Student: The binder covers a patch of helices and loops on a BolA family transcriptional regulator from Pseudomonadota. It is an antibody Fv, numbered sequentially along each chain.

The target is: MTPDQVKTLIETGLPDAQVSVTGGEGHFEARVISEAFAGQSRIKRHQMVNATVMNEITSGTLHALSIRTFTPEEADKNAS

The starting design is: VH: QVQLQESGPGLVKPSQTLSLTCSFSGFSLDEGIMILGWIRQPSGKGLEWLAYIFFFDKIFYNPSLKSRLTISKDTSKNQVSLKITSVTAADTAVYFCARREYAGLDYWGQGTLVTVSS VL: DIQMTQSTSSLSASVGDRVTITCRASQRVDKVVAWYQQKPGKAVKLLIYYASRLQSGVPSRFSGSGSGTDYTLTISSLQQEDFATYFCQQLYGKTPTFGQGTKLEIK

The two are predicted to dock like this:
Amino acid sequence: MTPDQVKTLIETGLPDAQVSVTGGEGHFEARVISEAFAGQSRIKRHQMVNATVMNEITSGTLHALSIRTFTPEEADKNAS
Amino acid sequence: QVQLQESGPGLVKPSQTLSLTCSFSGFSLDEGIMILGWIRQPSGKGLEWLAYIFFFDKIFYNPSLKSRLTISKDTSKNQVSLKITSVTAADTAVYFCARREYAGLDYWGQGTLVTVSS
Amino acid sequence: DIQMTQSTSSLSASVGDRVTITCRASQRVDKVVAWYQQKPGKAVKLLIYYASRLQSGVPSRFSGSGSGTDYTLTISSLQQEDFATYFCQQLYGKTPTFGQGTKLEIK
């Protein structure tokens, strides 16, 4: 499983999102920027991202996914 | 259970604005990553995607039709509306609303026929 | 825009036949392909999503496969109720597009 494949799965479930994925060999880190996260708890945001890759987690082709979630506004603050 | 129902005017004259409403039940757009879309099918032809709307008001339009389309929602009524301005005979079609949950349009309405005729 | 091409507009088949319907994308769509069944007077029904995943409530005689640009829907033993029009759709791009449809007719 490649970073690009993980990115595609997340983008499919969250079509508005900007997604970057690093890692390999079943261990990945994802940075997900979406307006959908506004007003959502950290737990809920993680559930939303994990839902996009649940089949791969269950099958074992994705061993670990570290998730960082941001609204576009939150991402802009970190960029400056 | 999930249900979607389109309503529309049936007959519209050329140059007028076509207004459609999708009423849905069994889910809320506020839930998860729910997306509602509009699709049309001219008689004897294929399916054409028109627009998506998200619960947080993100909107995607078909770029070939973008200048004539307006999609909106009323979450208190569980409704999504589509307007198409300056209609012609080419806009005669069956219009569907459908829900996207992940990688497919998992529930569709029955469709409503709109005919553009003078 | 990514175009989806179903080169066969109609197929004739008999009950019990194995039927394969193909769909080609104009560029890679990374398995983000759905298949739909349309019958007159009925709501469109999702059969397959993400190229090969069977939608809940869809009979197991339906299956999907493919990668890159080439995707197929297979009905392993055709039933009377399977005579319908079948559409593929890609949802990889921001403009999700449909194939032209393949009408499956009784022979």

How do they meet?

Tutor: The heavy chain covers target T12 through D16, plus E35, A36 and T52. The light chain meets target T8, L9, T12, N55 and E56. All structures and binding changes here are computed, with no measurement to confirm them.

Student: Each round builds on the best design so far. Is predicted binding better after heavy F60→Y with light V32→D?

Tutor: No, far worse. Heavy F60 grazes target P15 and D16, and light V32 rests on target T12. The variant cannot be placed reliably. Burying a charge could be costly, but neither mutation is tested alone.

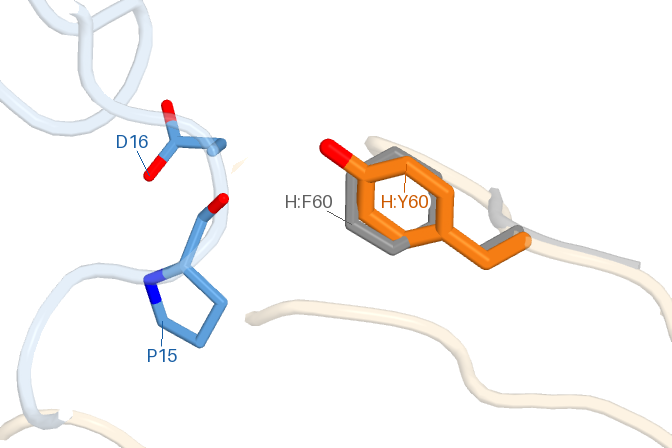
Heavy F60→Y is overlaid on the earlier pose, with the old side chain gray, the new one orange, and target P15 and D16 blue. Dashes in these pictures mark polar contacts in a single prediction; the description keeps to bonds found in a majority of the models.

Student: Is heavy Y102→H expected to enhance or reduce affinity?

Tutor: To reduce it, the prediction says. This CDR-H3 tyrosine lies against target T12, G13 and T52 and hydrogen-bonds to the T52 backbone. The smaller histidine may cover less, though its pose is uncertain.

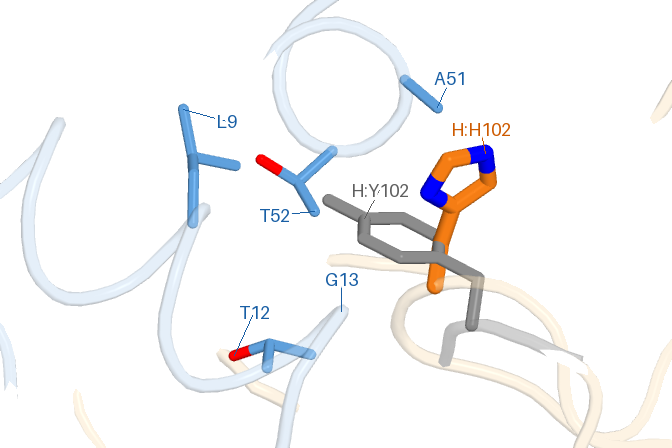
Heavy Y102→H is shown with target T12, G13 and T52.

Student: What would you anticipate from heavy E31→M with heavy I59→K?

Tutor: A predicted improvement, so both carry forward. Neither position steadily touches the target, before or after. Heavy Y102 gains a hydrogen bond to the target L9 backbone, suggesting an indirect effect that cannot be assigned to either mutation.

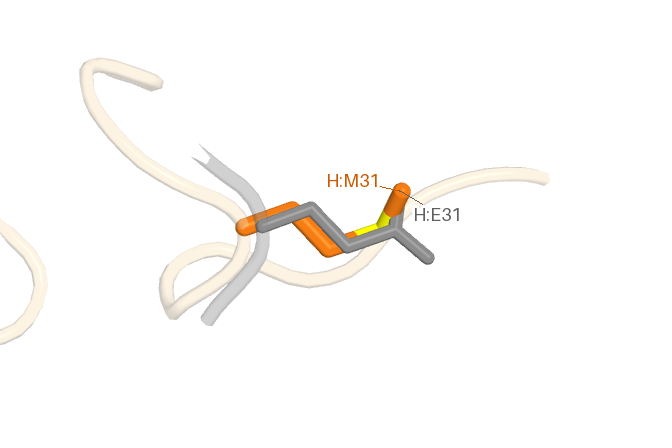
Heavy E31→M is shown with no target residue close enough to draw.

Student: In what direction, if any, would light Y50→R move binding?

Tutor: Sharply downward, as modelled. The CDR-L2 tyrosine leans on target L9, and arginine yields no dependable pose. A flexible, charged side chain probably suits that leucine less than a ring does.

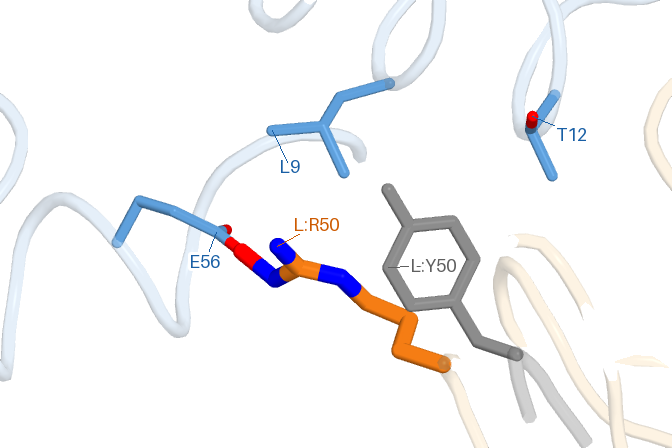
Light Y50→R is shown with target L9, T12 and E56.

Student: Is binding better after heavy Y102→Q, or not?

Tutor: It is predicted to be far worse. Tyrosine's packing and its hydrogen bonds to the target L9 and T52 backbones give way to a backbone bond with target A51. That apparently cannot replace the ring's contacts.

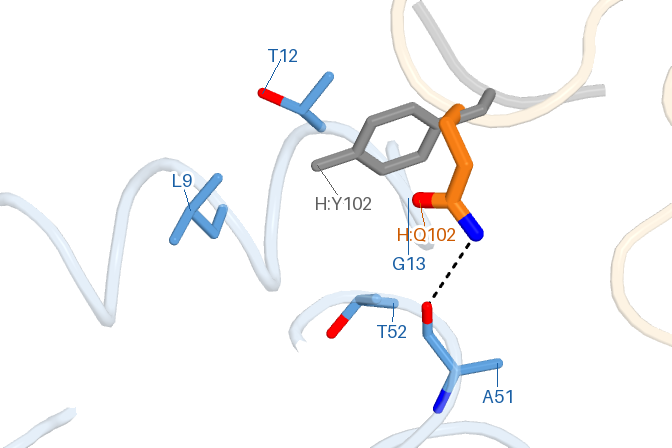
Heavy Y102→Q appears beside target L9, A51 and T52.

Student: Should heavy R100→Y with light D30→L enhance or reduce affinity?

Tutor: A large reduction is expected. Heavy R100, in CDR-H3, hydrogen-bonds to the target T12 backbone and touches P15, while light D30 only brushes target T8. The variant has no trustworthy pose. Losing arginine's bond is plausible as a cause, but is not isolated.

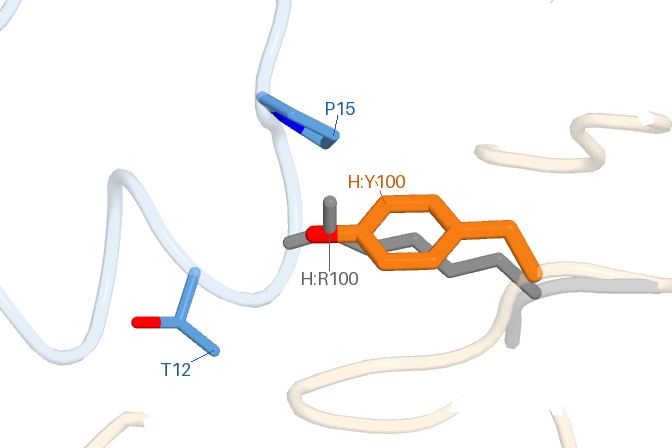
Heavy R100→Y is overlaid on the earlier pose near target T12 and P15.

Student: What outcome would you anticipate for heavy I33→F with light V32→H?

Tutor: A steep predicted decline. Heavy I33, in CDR-H1, sits against target G13 and L14, and light V32, in CDR-L1, against T12. Either new ring might crowd the interface, but the variant's placement is too uncertain to tell.

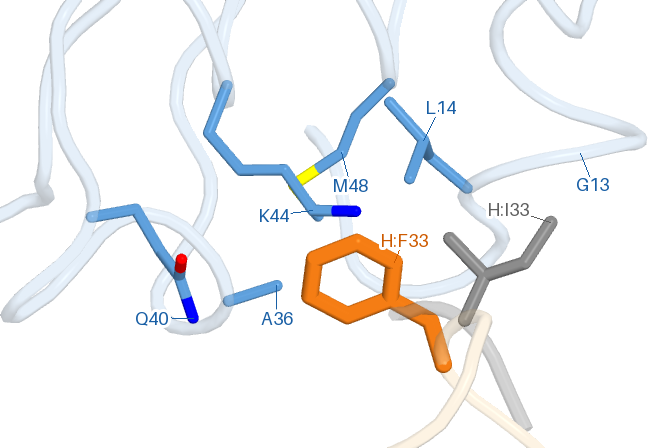
Heavy I33→F is overlaid on the earlier pose near target G13, L14 and M48.

Student: Which way would heavy F60→L with heavy Y102→P move binding?

Tutor: Far downward in the prediction, with no settled pose. Heavy F60 only skims target P15 and D16, whereas heavy Y102 both packs and hydrogen-bonds. Proline lacks the aromatic ring and hydroxyl and may distort the loop, though the two effects are not separated.

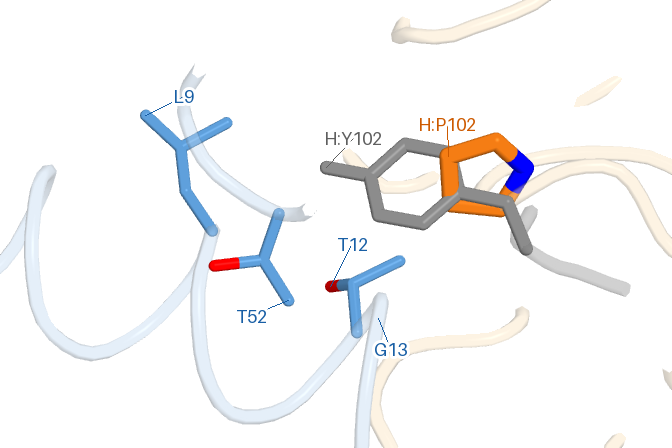
Heavy Y102→P is shown with target L9, T12, G13 and T52.

Student: Is binding better after light V32→Y with light R53→E?

Tutor: No, it is computed to be far worse. Light V32 touches target T12, and light R53, in CDR-L2, lies against target N55 and forms a salt bridge with E56. Glutamate could repel E56, but no reliable pose shows this.

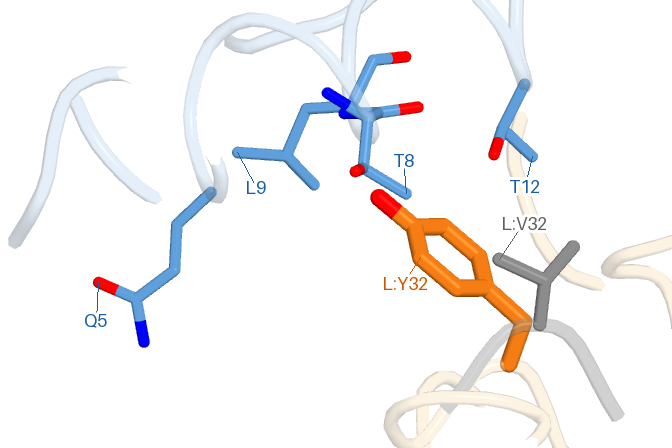
Light V32→Y appears with target Q5, T8, L9 and T12.

Student: Is light V32→Y alone expected to enhance or reduce affinity?

Tutor: It is expected to reduce it greatly, so the previous loss need not come from glutamate. The pose is again uncertain. Valine's place against target T12 may favor something small and nonpolar, which also fits the aspartate and histidine variants.

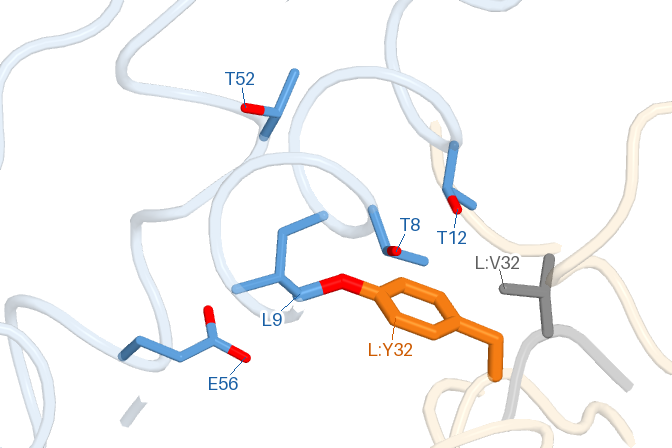
Light V32→Y is shown with target T8, L9, T12, T52 and E56.

Student: What would you anticipate from heavy G32→L with light R53→H?

Tutor: A large modelled decline. Heavy G32 grazes target M48, while leucine makes no lasting contact. Light H53 hydrogen-bonds to target N55 but loses the E56 salt bridge. The lost charge or glycine's lost flexibility could be responsible.

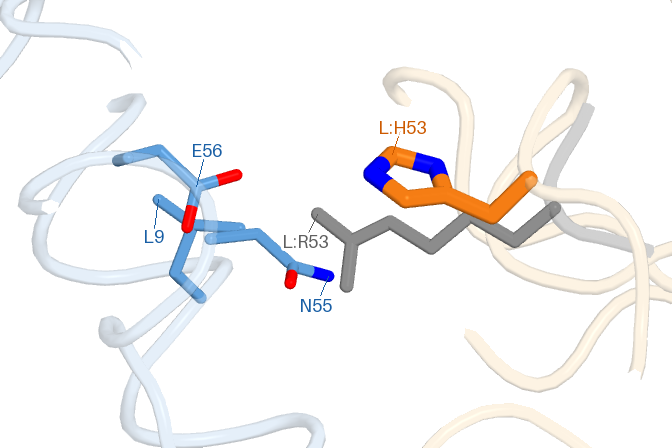
Light R53→H appears beside target L9, N55 and E56.

Student: In what direction would light Y49→S move binding?

Tutor: Upward, by prediction, and it carries forward. This framework position neighbors light Y50, but neither tyrosine nor serine steadily touches the target, so the contacts do not explain the gain.

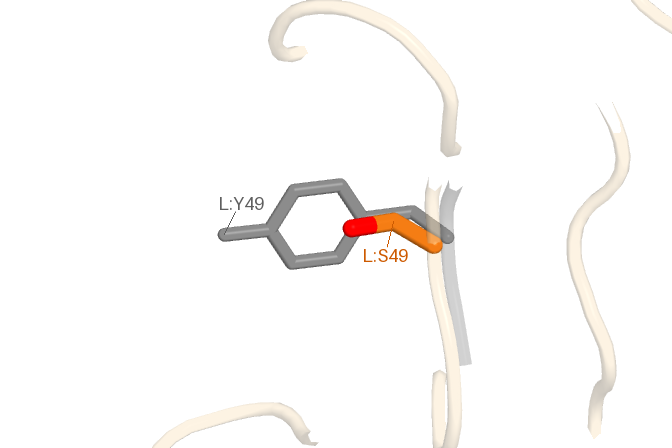
Light Y49→S is shown with no target residue near enough to draw.

Student: Is binding better after heavy I33→Y with heavy Y102→H, or not?

Tutor: Better, as predicted, and both are kept. Heavy I33 by now touches target L14 and M48. Tyrosine keeps those, adds P15, D16 and A36, and hydrogen-bonds to D16. Heavy H102 still meets target G13 and T52 but loses T12 and the backbone bonds. Since histidine alone fares worse in an earlier background, heavy Y33 may be compensating, though it is never tested alone.

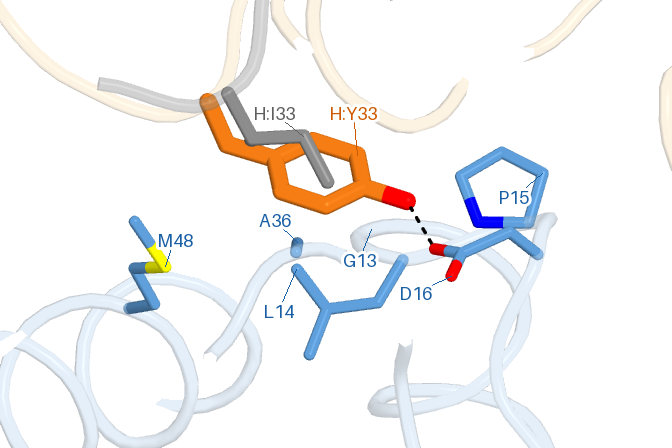
Heavy I33→Y is shown with target L14, P15, D16, A36 and M48.

Student: Should heavy H102→R with light R53→S enhance or reduce affinity?

Tutor: Expect a large reduction. Heavy R102 trades histidine's packing for a hydrogen bond to the target T52 backbone and a salt bridge with E56. Light S53 loses hold of target N55 and E56. The relocated bridge apparently cannot make up for these losses.

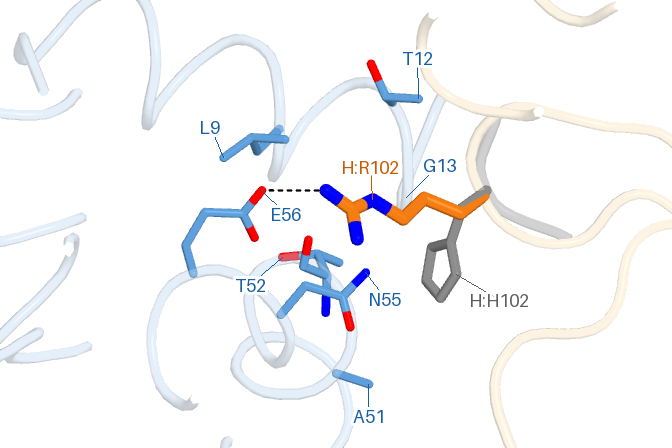
Heavy H102→R appears with target G13, T52, N55 and E56.

Student: What would you anticipate from heavy D30→N with heavy R100→L?

Tutor: A severe predicted decline, with no clear pose. Heavy D30 has no steady target contact, while leucine cannot make arginine's hydrogen bond to the target T12 backbone. Suspicion again falls on losing heavy R100, without proof.

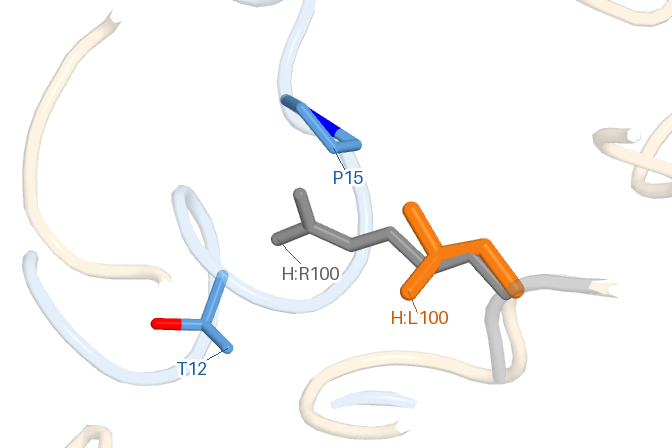
Heavy R100→L is overlaid on the earlier pose beside target T12 and P15.

Student: Which design is best overall?

Tutor: The one carrying heavy E31→M, I33→Y, I59→K and Y102→H with light Y49→S. It is predicted to bind far better than the start, with a confidently modelled interface.

Its sequence is: VH: QVQLQESGPGLVKPSQTLSLTCSFSGFSLDMGYMILGWIRQPSGKGLEWLAYIFFFDKKFYNPSLKSRLTISKDTSKNQVSLKITSVTAADTAVYFCARREHAGLDYWGQGTLVTVSS VL: DIQMTQSTSSLSASVGDRVTITCRASQRVDKVVAWYQQKPGKAVKLLISYASRLQSGVPSRFSGSGSGTDYTLTISSLQQEDFATYFCQQLYGKTPTFGQGTKLEIK

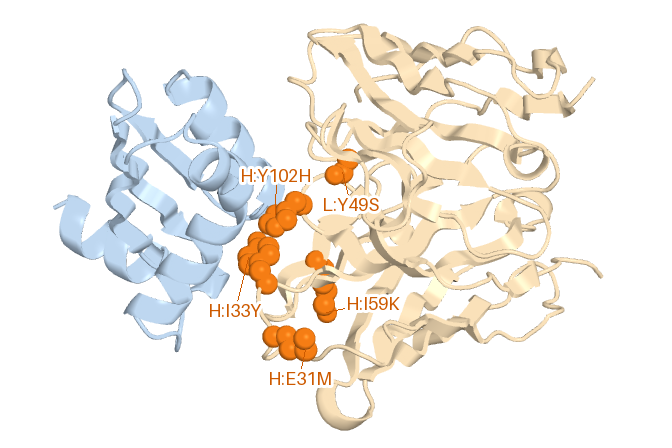
The final complex shows the target pale blue, the binder pale orange, and side chains that differ from the start as orange spheres.

Student: What does this target want from a binder?

Tutor: The predictions favor aromatic and nonpolar cover over target L14, P15, D16, A36 and M48. Heavy Y33 provides it along with a hydrogen bond, beside heavy I35, F54, F55 and F56, which are never varied. They favor a ring at heavy 102 against target G13 and T52, small nonpolar light V32 on target T12, and aromatic light Y50 on target L9.

They also favor keeping heavy R100 at the target T12 backbone and positive light R53 opposite target E56, though that evidence comes from paired mutations. Heavy K58 with target E35 and light Y92 with target T8 complete the interface, both untested. Avoid bulk or charge at light 32, arginine at light 50, nonaromatic residues at heavy 102, and giving up either interface arginine.